# Redesigning a minibinder against a barstar domain protein

The target was a barstar (barnase inhibitor) domain-containing protein from Streptomyces.

Target sequence: MTIEQHLATIDLLCARDFPEQRGGSDVGFGGPGFHVAELATSVGLRSGDGAARERTAEDFDAWKESIARRLDDRWGPGQRSGLLAVSVRGERGEEIPEPWAMLSDLVHELCVWQAEVTGRWVALGVAERDETDEIRLIAVVTDTDPP

Starting binder: MSERERYEIRRKERIRELIREVREYLDYVAENGSGGNSSRTIRHLRIYLRYLKRYRRRTDDPEIRDQLQDAIDYVERVIRVLEERRRRRRRRRG

Computed backbone of the complex, before any changes:
């Protein structure tokens, strides 16, 4: 996939109605008020090759930053969203709205923009649930304000 | 400036910001506690720990390496404290 194809996917999701129920989609999954696109998914990391995992994490981070630069050019500098405080607020019983609660389990940071035409939030991150799963480059589109 | 140079500058900025966020969060936990459910907090701290270690491996700047190591040590200490508190609570209930 090229960076232009990733940008086109993000644009598509900015315009697409949100699903009424959580479920899979042609680009990833979604639910009420949000879409998640899996822009790239690693292969072969479940075998536990730590060197391959580190190289892949570096590549995905570089891809994320390339996309982020293009979104900065479109919508102004994105804001880094720290998710550690969000996860603790949820642990203490504060209601954290989706998709932000889910994302706090998956990524250590997101870059977040507000898309100019739709006013929707767009977040970009590298998801790595744990050391036994694949690494994913994800884009999230939502009408729910970041917490 | 080249695209690679811009990427490395942004990476250093991201590392400093990550260290700051982690330290501020851990200071908050030390002052206010983790609340009633430490398991999710520990899981999220392990995500951050993995990235702190990953960045330390990649950076050559000795000041940044030292700051990353201090943050790693702090996160590890807090995880140990939270894990011990969970074990004590389980023993009292069980």
């Amino acid at each position: 996939m090229t960076i232009e194809q990733h940008l086109a996917t993000i644009d598509l999701l900015c315009a697409r109605d949100f699903p009424e129920q959580r479920g899979g989609s042609d680009v990833g999954f979604g639910g009420p008020g949000f879409h998640v696109a899996e822009l790239a998914t690693s292969v072969g990391l479940r075998s536990g090759d730590g060197a391959a995992r580190e190289r892949t994490a570096e590549d995905f981070d570089a891809w994320k930053e390339s996309i982020a630069r293009r979104l900065d050019d479109r919508w102004g500098p994105g804001q880094r969203s720290g998710l550690l405080a969000v996860s603790v607020r949820g642990e203490r019983g504060e209601e954290i709205p989706e998709p932000w609660a889910m994302l706090s389990d998956l990524v250590h940071e997101l870059c977040v923009w507000q898309a100019e035409v739709t006013g929707r939030w767009v977040a970009l991150g590298v998801a790595e649930r744990d050391e036994t799963d694949e690494i994913r480059l994800i884009a999230v589109v939502t009408d729910t304000d970041p917490p | 400036m080249s695209e690679r140079e811009r990427y490395e500058i942004r990476r250093k900025e991201r590392i400093r910001e990550l260290i700051r966020e982690v330290r501020e969060y851990l200071d908050y936990v030390a002052e206010n506690g983790s609340g009633g459910n430490s398991s999710r907090t520990i899981r999220h701290l392990r995500i951050y720990l993995r990235y702190l270690k990953r960045y330390r491996r990649r950076t050559d700047d000795p000041e940044i390496r030292d700051q990353l190591q201090d943050a790693i040590d702090y996160v590890e200490r807090v995880i140990r404290v939270l894990e011990e508190r969970r074990r004590r609570r389980r023993r009292r209930r069980g």

Every structure and every effect on binding here was predicted by computer, not measured.

## 1. Position 44

The first mutant put leucine in place of His44, on the binder's second helix. That histidine had hydrogen-bonded to the target's Ser87, Asp105 and Ser104 backbone. The variant gained predicted affinity and became the working design. Leucine rested against target Leu84 and Ser87, so covering a greasy side chain was probably worth more than those polar bonds.

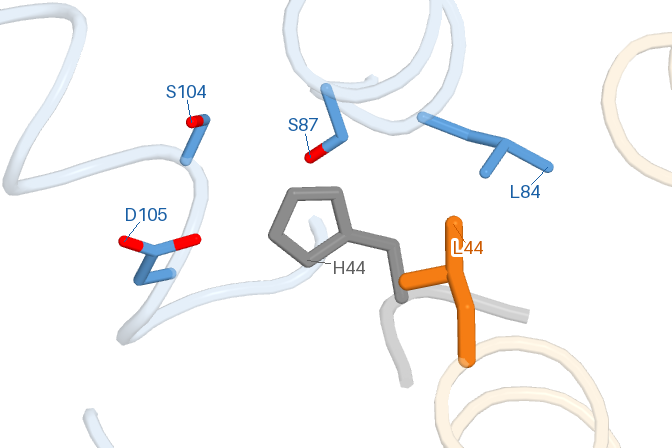
Leucine (orange) in place of His44 (gray), with target Leu84, Ser87, Ser104 and Asp105 in blue. Here and below, any dashes link polar atoms that lie close in one sampled model; some don't hold up in repeat predictions, and the text doesn't count them.

## 2. Positions 22 and 57

Next came tyrosine in place of Val22, which touched target Leu84, and lysine in place of Arg57, which paired with target Glu54. When these were modeled, the complex was destabilized. Tyrosine still reached Leu84, but lysine let go of Glu54. Either the added bulk or the lost salt bridge could have been responsible.

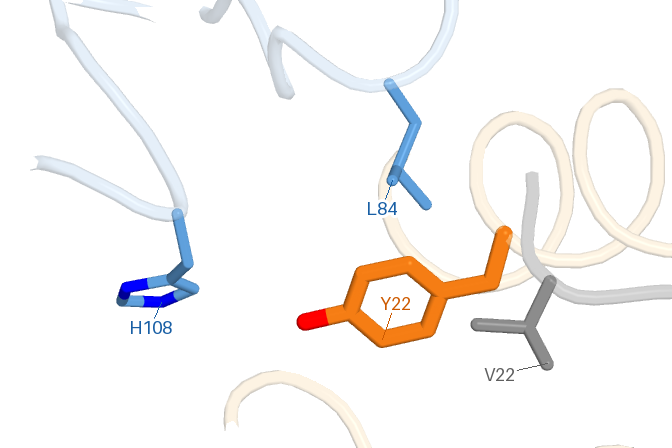
Tyrosine in place of Val22, with target Leu84 and His108.

## 3. Positions 14 and 54

This mutant had lysine in place of Arg14 and leucine in place of Arg54. The first arginine had bridged to target Glu65 and Glu109, the second to Glu54 and Glu128. The variant showed greatly reduced predicted binding. The binder sat differently, with lysine grazing target Arg80 and Ser81 and leucine against His108. Losing both sets of salt bridges probably unmoored it.

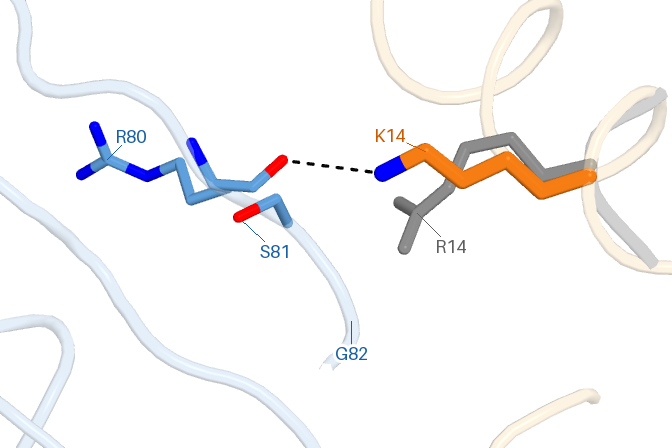
Lysine in place of Arg14, the old binder overlaid on the new pose, with target Arg80, Ser81 and Gly82.

## 4. Positions 44 and 57

Here isoleucine stood in place of Leu44, the neighbor of target Leu84 and Ser87, and histidine in place of Arg57, the partner of target Glu54. All told, the variant was predicted to bind more weakly. Isoleucine only skimmed target Ser87 and Glu91, and histidine held nothing steadily. Branching near the backbone may have fitted poorly, though the missing charge was an equally good suspect.

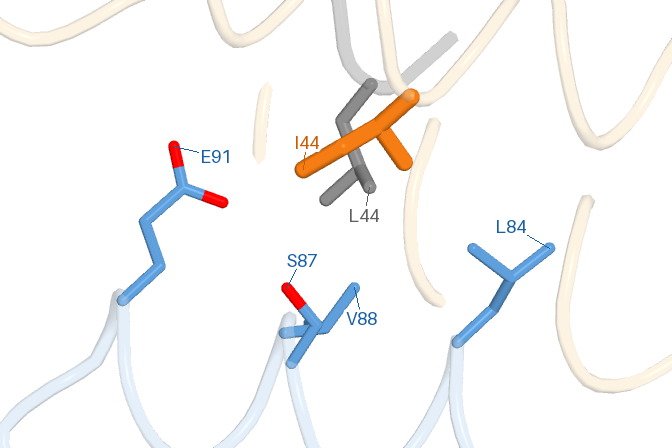
Isoleucine in place of Leu44, with target Leu84, Ser87, Val88 and Glu91.

## 5. Positions 7 and 40

Phenylalanine went in place of Tyr7, which leaned on target Glu65, and leucine in place of Arg40, which brushed target Ser87, Glu91 and Asp105. The variant lost a great deal of predicted affinity. The binder lay differently, with phenylalanine disengaged and leucine scarcely reaching Glu91. Such light original contacts hardly explained this, although arginine may have attracted that acidic patch from a distance.

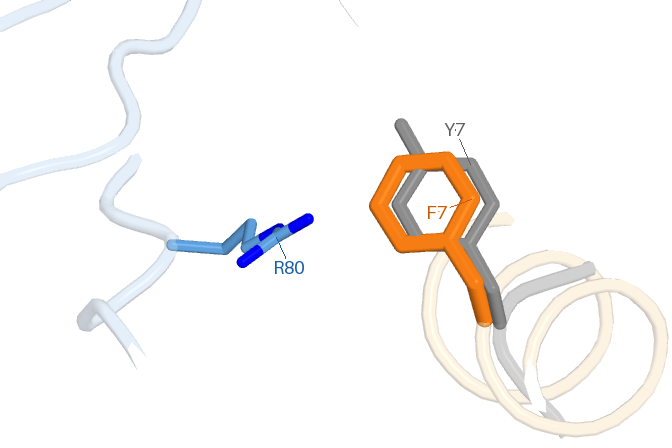
Phenylalanine in place of Tyr7, the old binder overlaid on the new pose, with target Arg80.

## 6. Position 25

Then came methionine in place of Tyr25, a first-helix residue that covered target Leu84 and Val88 and hydrogen-bonded to Glu91. When this was modeled, the complex was strongly destabilized. Methionine touched target Leu84 and Ala85 but missed Val88 and Glu91, suggesting that a flexible chain could not match tyrosine's shape and reach.

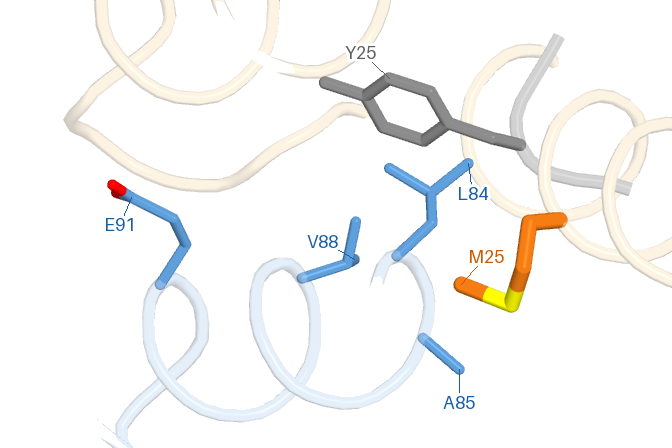
Methionine in place of Tyr25, with target Leu84, Ala85, Val88 and Glu91.

## 7. Positions 48 and 55

This mutant carried asparagine in place of Tyr48 and glutamate in place of Tyr55. Both rings had lain against target His108, and Tyr48 also against Leu84. The variant showed essentially unchanged predicted binding and was not kept. Asparagine stayed on Leu84, while glutamate found no lasting partner. A new salt bridge from binder Glu21 to target Arg80 may have compensated.

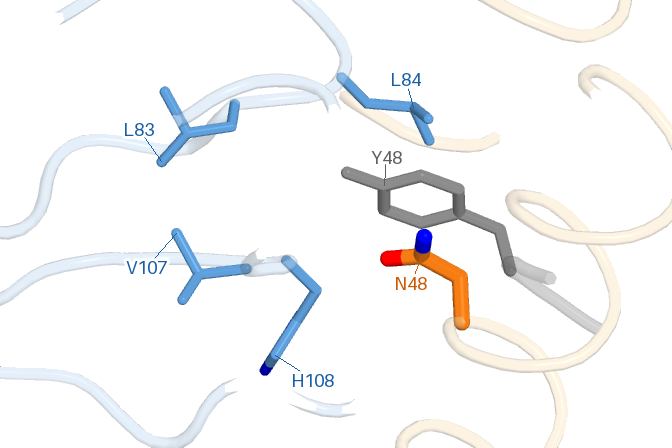
Asparagine in place of Tyr48, with target Leu83, Leu84, Val107 and His108.

## 8. Position 25

Lysine was tried in place of Tyr25, the ring facing target Leu84, Val88 and Glu91. All told, the variant was expected to bind more weakly. Lysine kept the nonpolar contacts, hydrogen-bonded to target Ser87 and paired with Glu91, but the binder shifted. Apparently, those polar bonds did not make up for the ring.

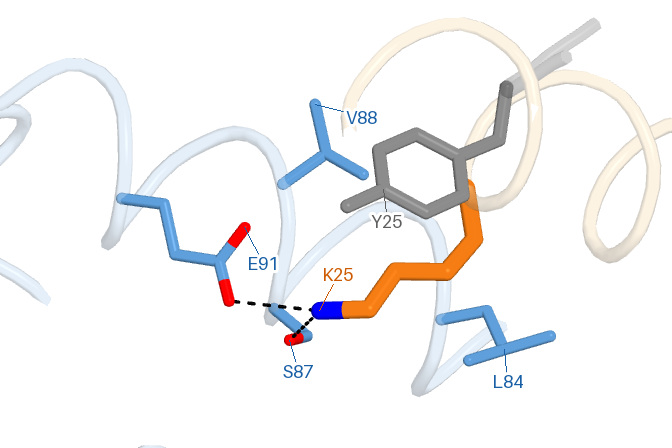
Lysine in place of Tyr25, with target Leu84, Ser87, Val88 and Glu91.

## 9. Position 28

Further along the first helix, phenylalanine went in place of Tyr28, which rested on target Arg92. The variant roughly kept its predicted affinity, and the working design stood. The ring now also met target Val88 and Glu91, so the hydroxyl seemed dispensable, though the broader contact brought no clear gain.

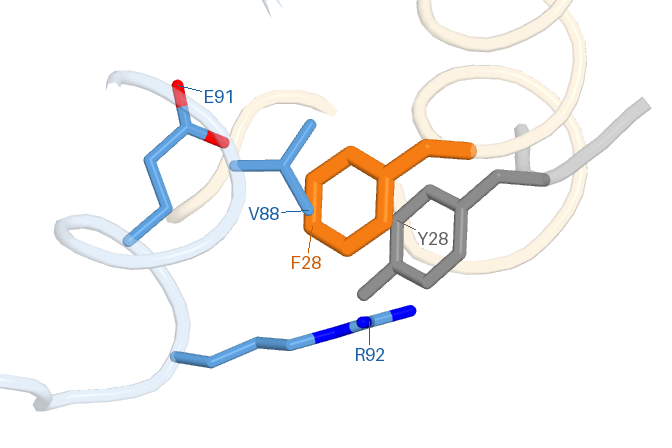
Phenylalanine in place of Tyr28, with target Val88, Glu91 and Arg92.

## 10. Position 25

What about phenylalanine in place of Tyr25? This removed only the hydroxyl that bonded to target Glu91. The variant lost much of its predicted affinity. The ring still covered target Leu84 and Val88, which pointed to the polar tip as important in this setting.

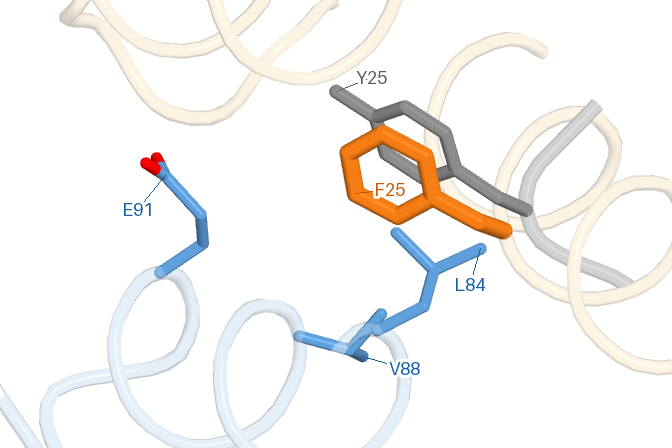
Phenylalanine in place of Tyr25, with target Leu84, Val88 and Glu91.

## 11. Positions 21, 25 and 58

Phenylalanine in place of Tyr25 returned, with tryptophan in place of Glu21 and tyrosine in place of Arg58. Glu21 had touched target Gly82 and Leu84, and Arg58 had engaged target Glu58 and Asp61. When these were modeled, the complex was destabilized. Phenylalanine again lacked the Glu91 bond, and tyrosine gave up the Asp61 salt bridge. Tryptophan spread over target Ser81, Gly82 and Glu109, perhaps softening the loss.

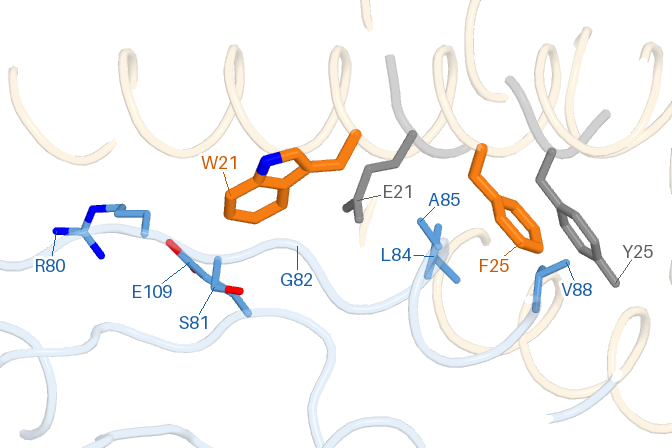
Tryptophan in place of Glu21 and phenylalanine in place of Tyr25, with target Ser81, Gly82, Leu84, Val88 and Glu109.

## 12. Position 41

On the second helix, histidine went in place of Thr41, which just brushed target Glu91. The variant showed sharply reduced predicted binding. Histidine made no stable contact, and the binder shifted, taking its Glu21 off target Leu84. Perhaps the larger ring fitted poorly, but the contacts gave no direct explanation.

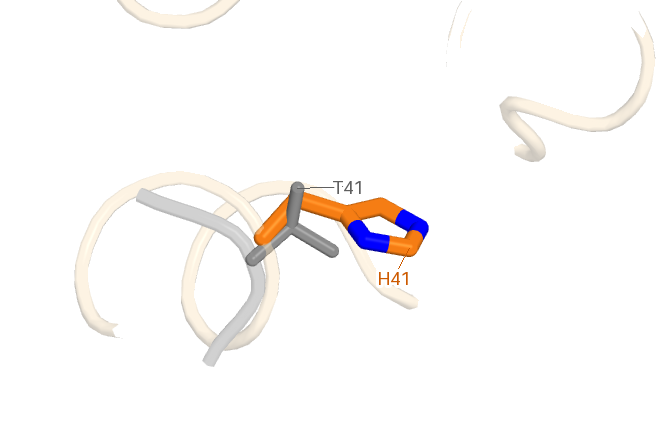
Histidine in place of Thr41, the old binder overlaid on the new pose, with no target residue close enough to draw.

## 13. Positions 21 and 55

Next were leucine in place of Glu21, beside target Gly82 and Leu84, and methionine in place of Tyr55, which hydrogen-bonded to target His108. All told, the variant was predicted to bind far more weakly. Leucine only grazed target Leu84 and Ala85, and methionine held nothing. Since Tyr55 had been replaced without net cost in mutant 7, suspicion fell on leucine, though it was never tested alone.

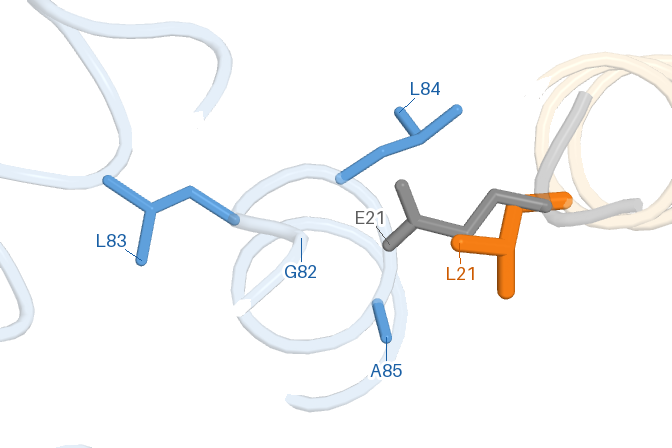
Leucine in place of Glu21, with target Gly82, Leu83, Leu84 and Ala85.

## 14. Positions 4, 21 and 48

This mutant combined alanine in place of Arg4, aspartate in place of Glu21 and arginine in place of Tyr48. Arg4 had no steady partner, Glu21 touched target Gly82 and Leu84, and Tyr48 met target Leu84 and His108. The variant kept about the same predicted affinity and was set aside. Alanine stayed clear, aspartate bonded to the Gly82 backbone, and arginine preserved tyrosine's packing while bonding to the target's Val107 backbone. Both polar replacements seemed adequate stand-ins.

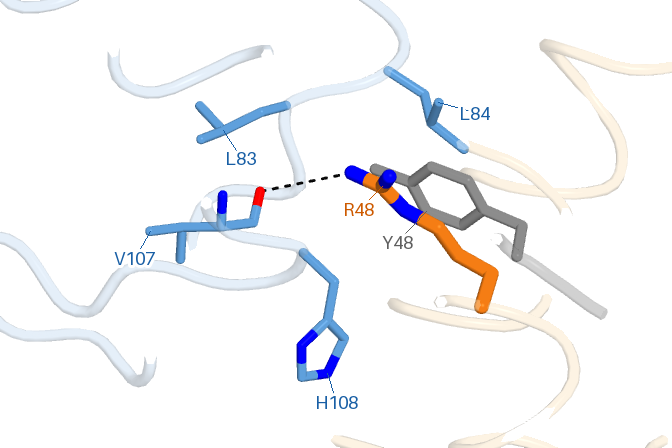
Arginine in place of Tyr48, with target Leu83, Leu84, Val107 and His108.

## 15. Position 25

Isoleucine then went in place of Tyr25, opposite target Leu84, Val88 and Glu91. When this was modeled, the complex was destabilized. Like methionine, isoleucine reached only target Leu84 and Ala85. The site apparently preferred a ring and a polar tip together, although the contacts did not explain why some replacements cost more than others.

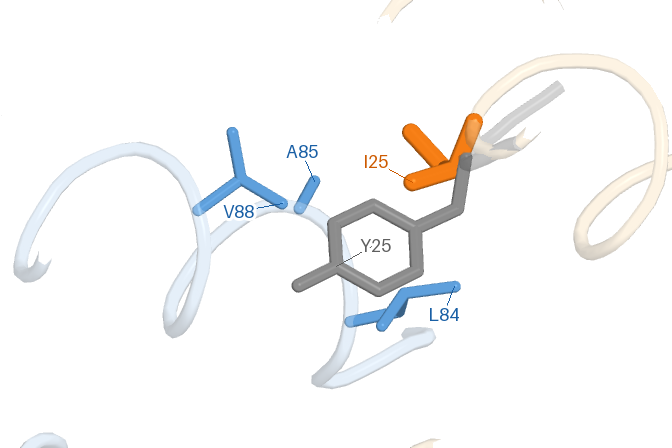
Isoleucine in place of Tyr25, the old binder overlaid on the new pose, with target Leu84, Ala85 and Val88.

## 16. Positions 10 and 28

Here leucine stood in place of Arg10, which lay near target Arg80, and phenylalanine in place of Tyr28, which rested on target Arg92. The variant showed improved predicted binding and became the working design. Leucine had no steady contact, while phenylalanine again met target Val88, Glu91 and Arg92. Because phenylalanine alone had been neutral, the gain probably came from relieving repulsion between the arginines.

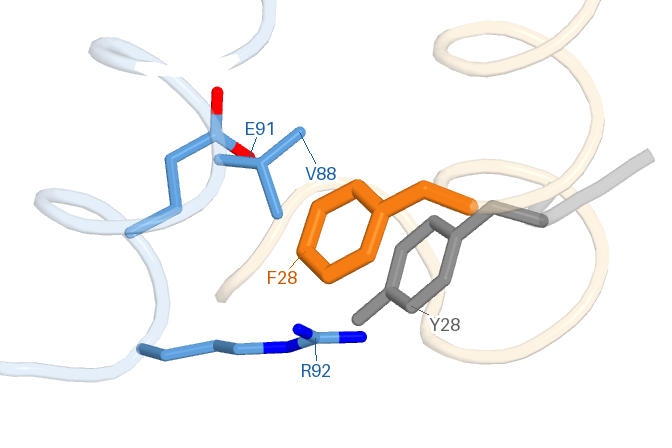
Phenylalanine in place of Tyr28, with target Val88, Glu91 and Arg92.

## 17. Positions 36, 48 and 54

This mutant had isoleucine in place of Gly36, arginine in place of Tyr48 and tryptophan in place of Arg54. Gly36 sat unengaged in a loop, Tyr48 touched target Leu84 and His108, and Arg54 bridged to target Glu54 and Glu128. The variant gained predicted affinity and was kept. Isoleucine grazed target Glu91, arginine retained tyrosine's packing, and tryptophan lay against target Glu58 and Asp61. Binder Arg14 also gained a salt bridge to Asp61. That bridge and the broad tryptophan ring may have helped, but no mutation could be credited alone.

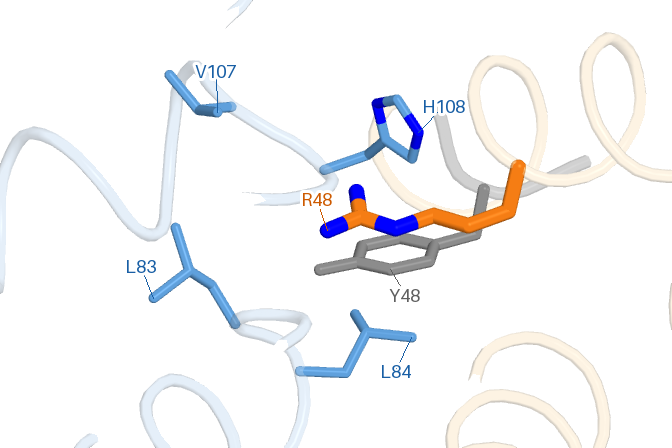
Arginine in place of Tyr48, with target Leu83, Leu84, Val107 and His108.

## What the predictions favored

That last mutant was the best overall, predicted to bind far better than the start. It carried Leu10, Phe28, Ile36, Leu44, Arg48 and Trp54.

Final binder: MSERERYEILRKERIRELIREVREYLDFVAENGSGINSSRTIRLLRIRLRYLKWYRRRTDDPEIRDQLQDAIDYVERVIRVLEERRRRRRRRRG

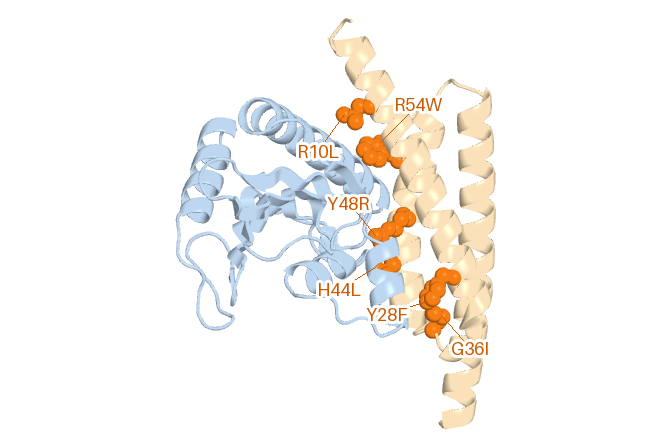
The final complex, with the target pale blue, the binder pale orange and side chains that differ from the start as orange spheres.

So what did this target want? The predictions favored covering its Leu84 and Val88 patch with the binder's Tyr25 and Leu44, alongside an aromatic ring at 28. Tyrosine beat every replacement at 25, even though its hydrogen bond to target Glu91 was absent from the final complex. Binder position 21 seemed to suit an acidic side chain facing the target's backbone, while 48 was more forgiving.

Around that patch, the predictions favored binder arginines at 14, 40, 57 and 58 facing target acids, though these were only ever changed alongside other mutations. They argued against a positive charge at binder position 10 near target Arg80, against histidine at 41, and against giving up the tyrosine at 25.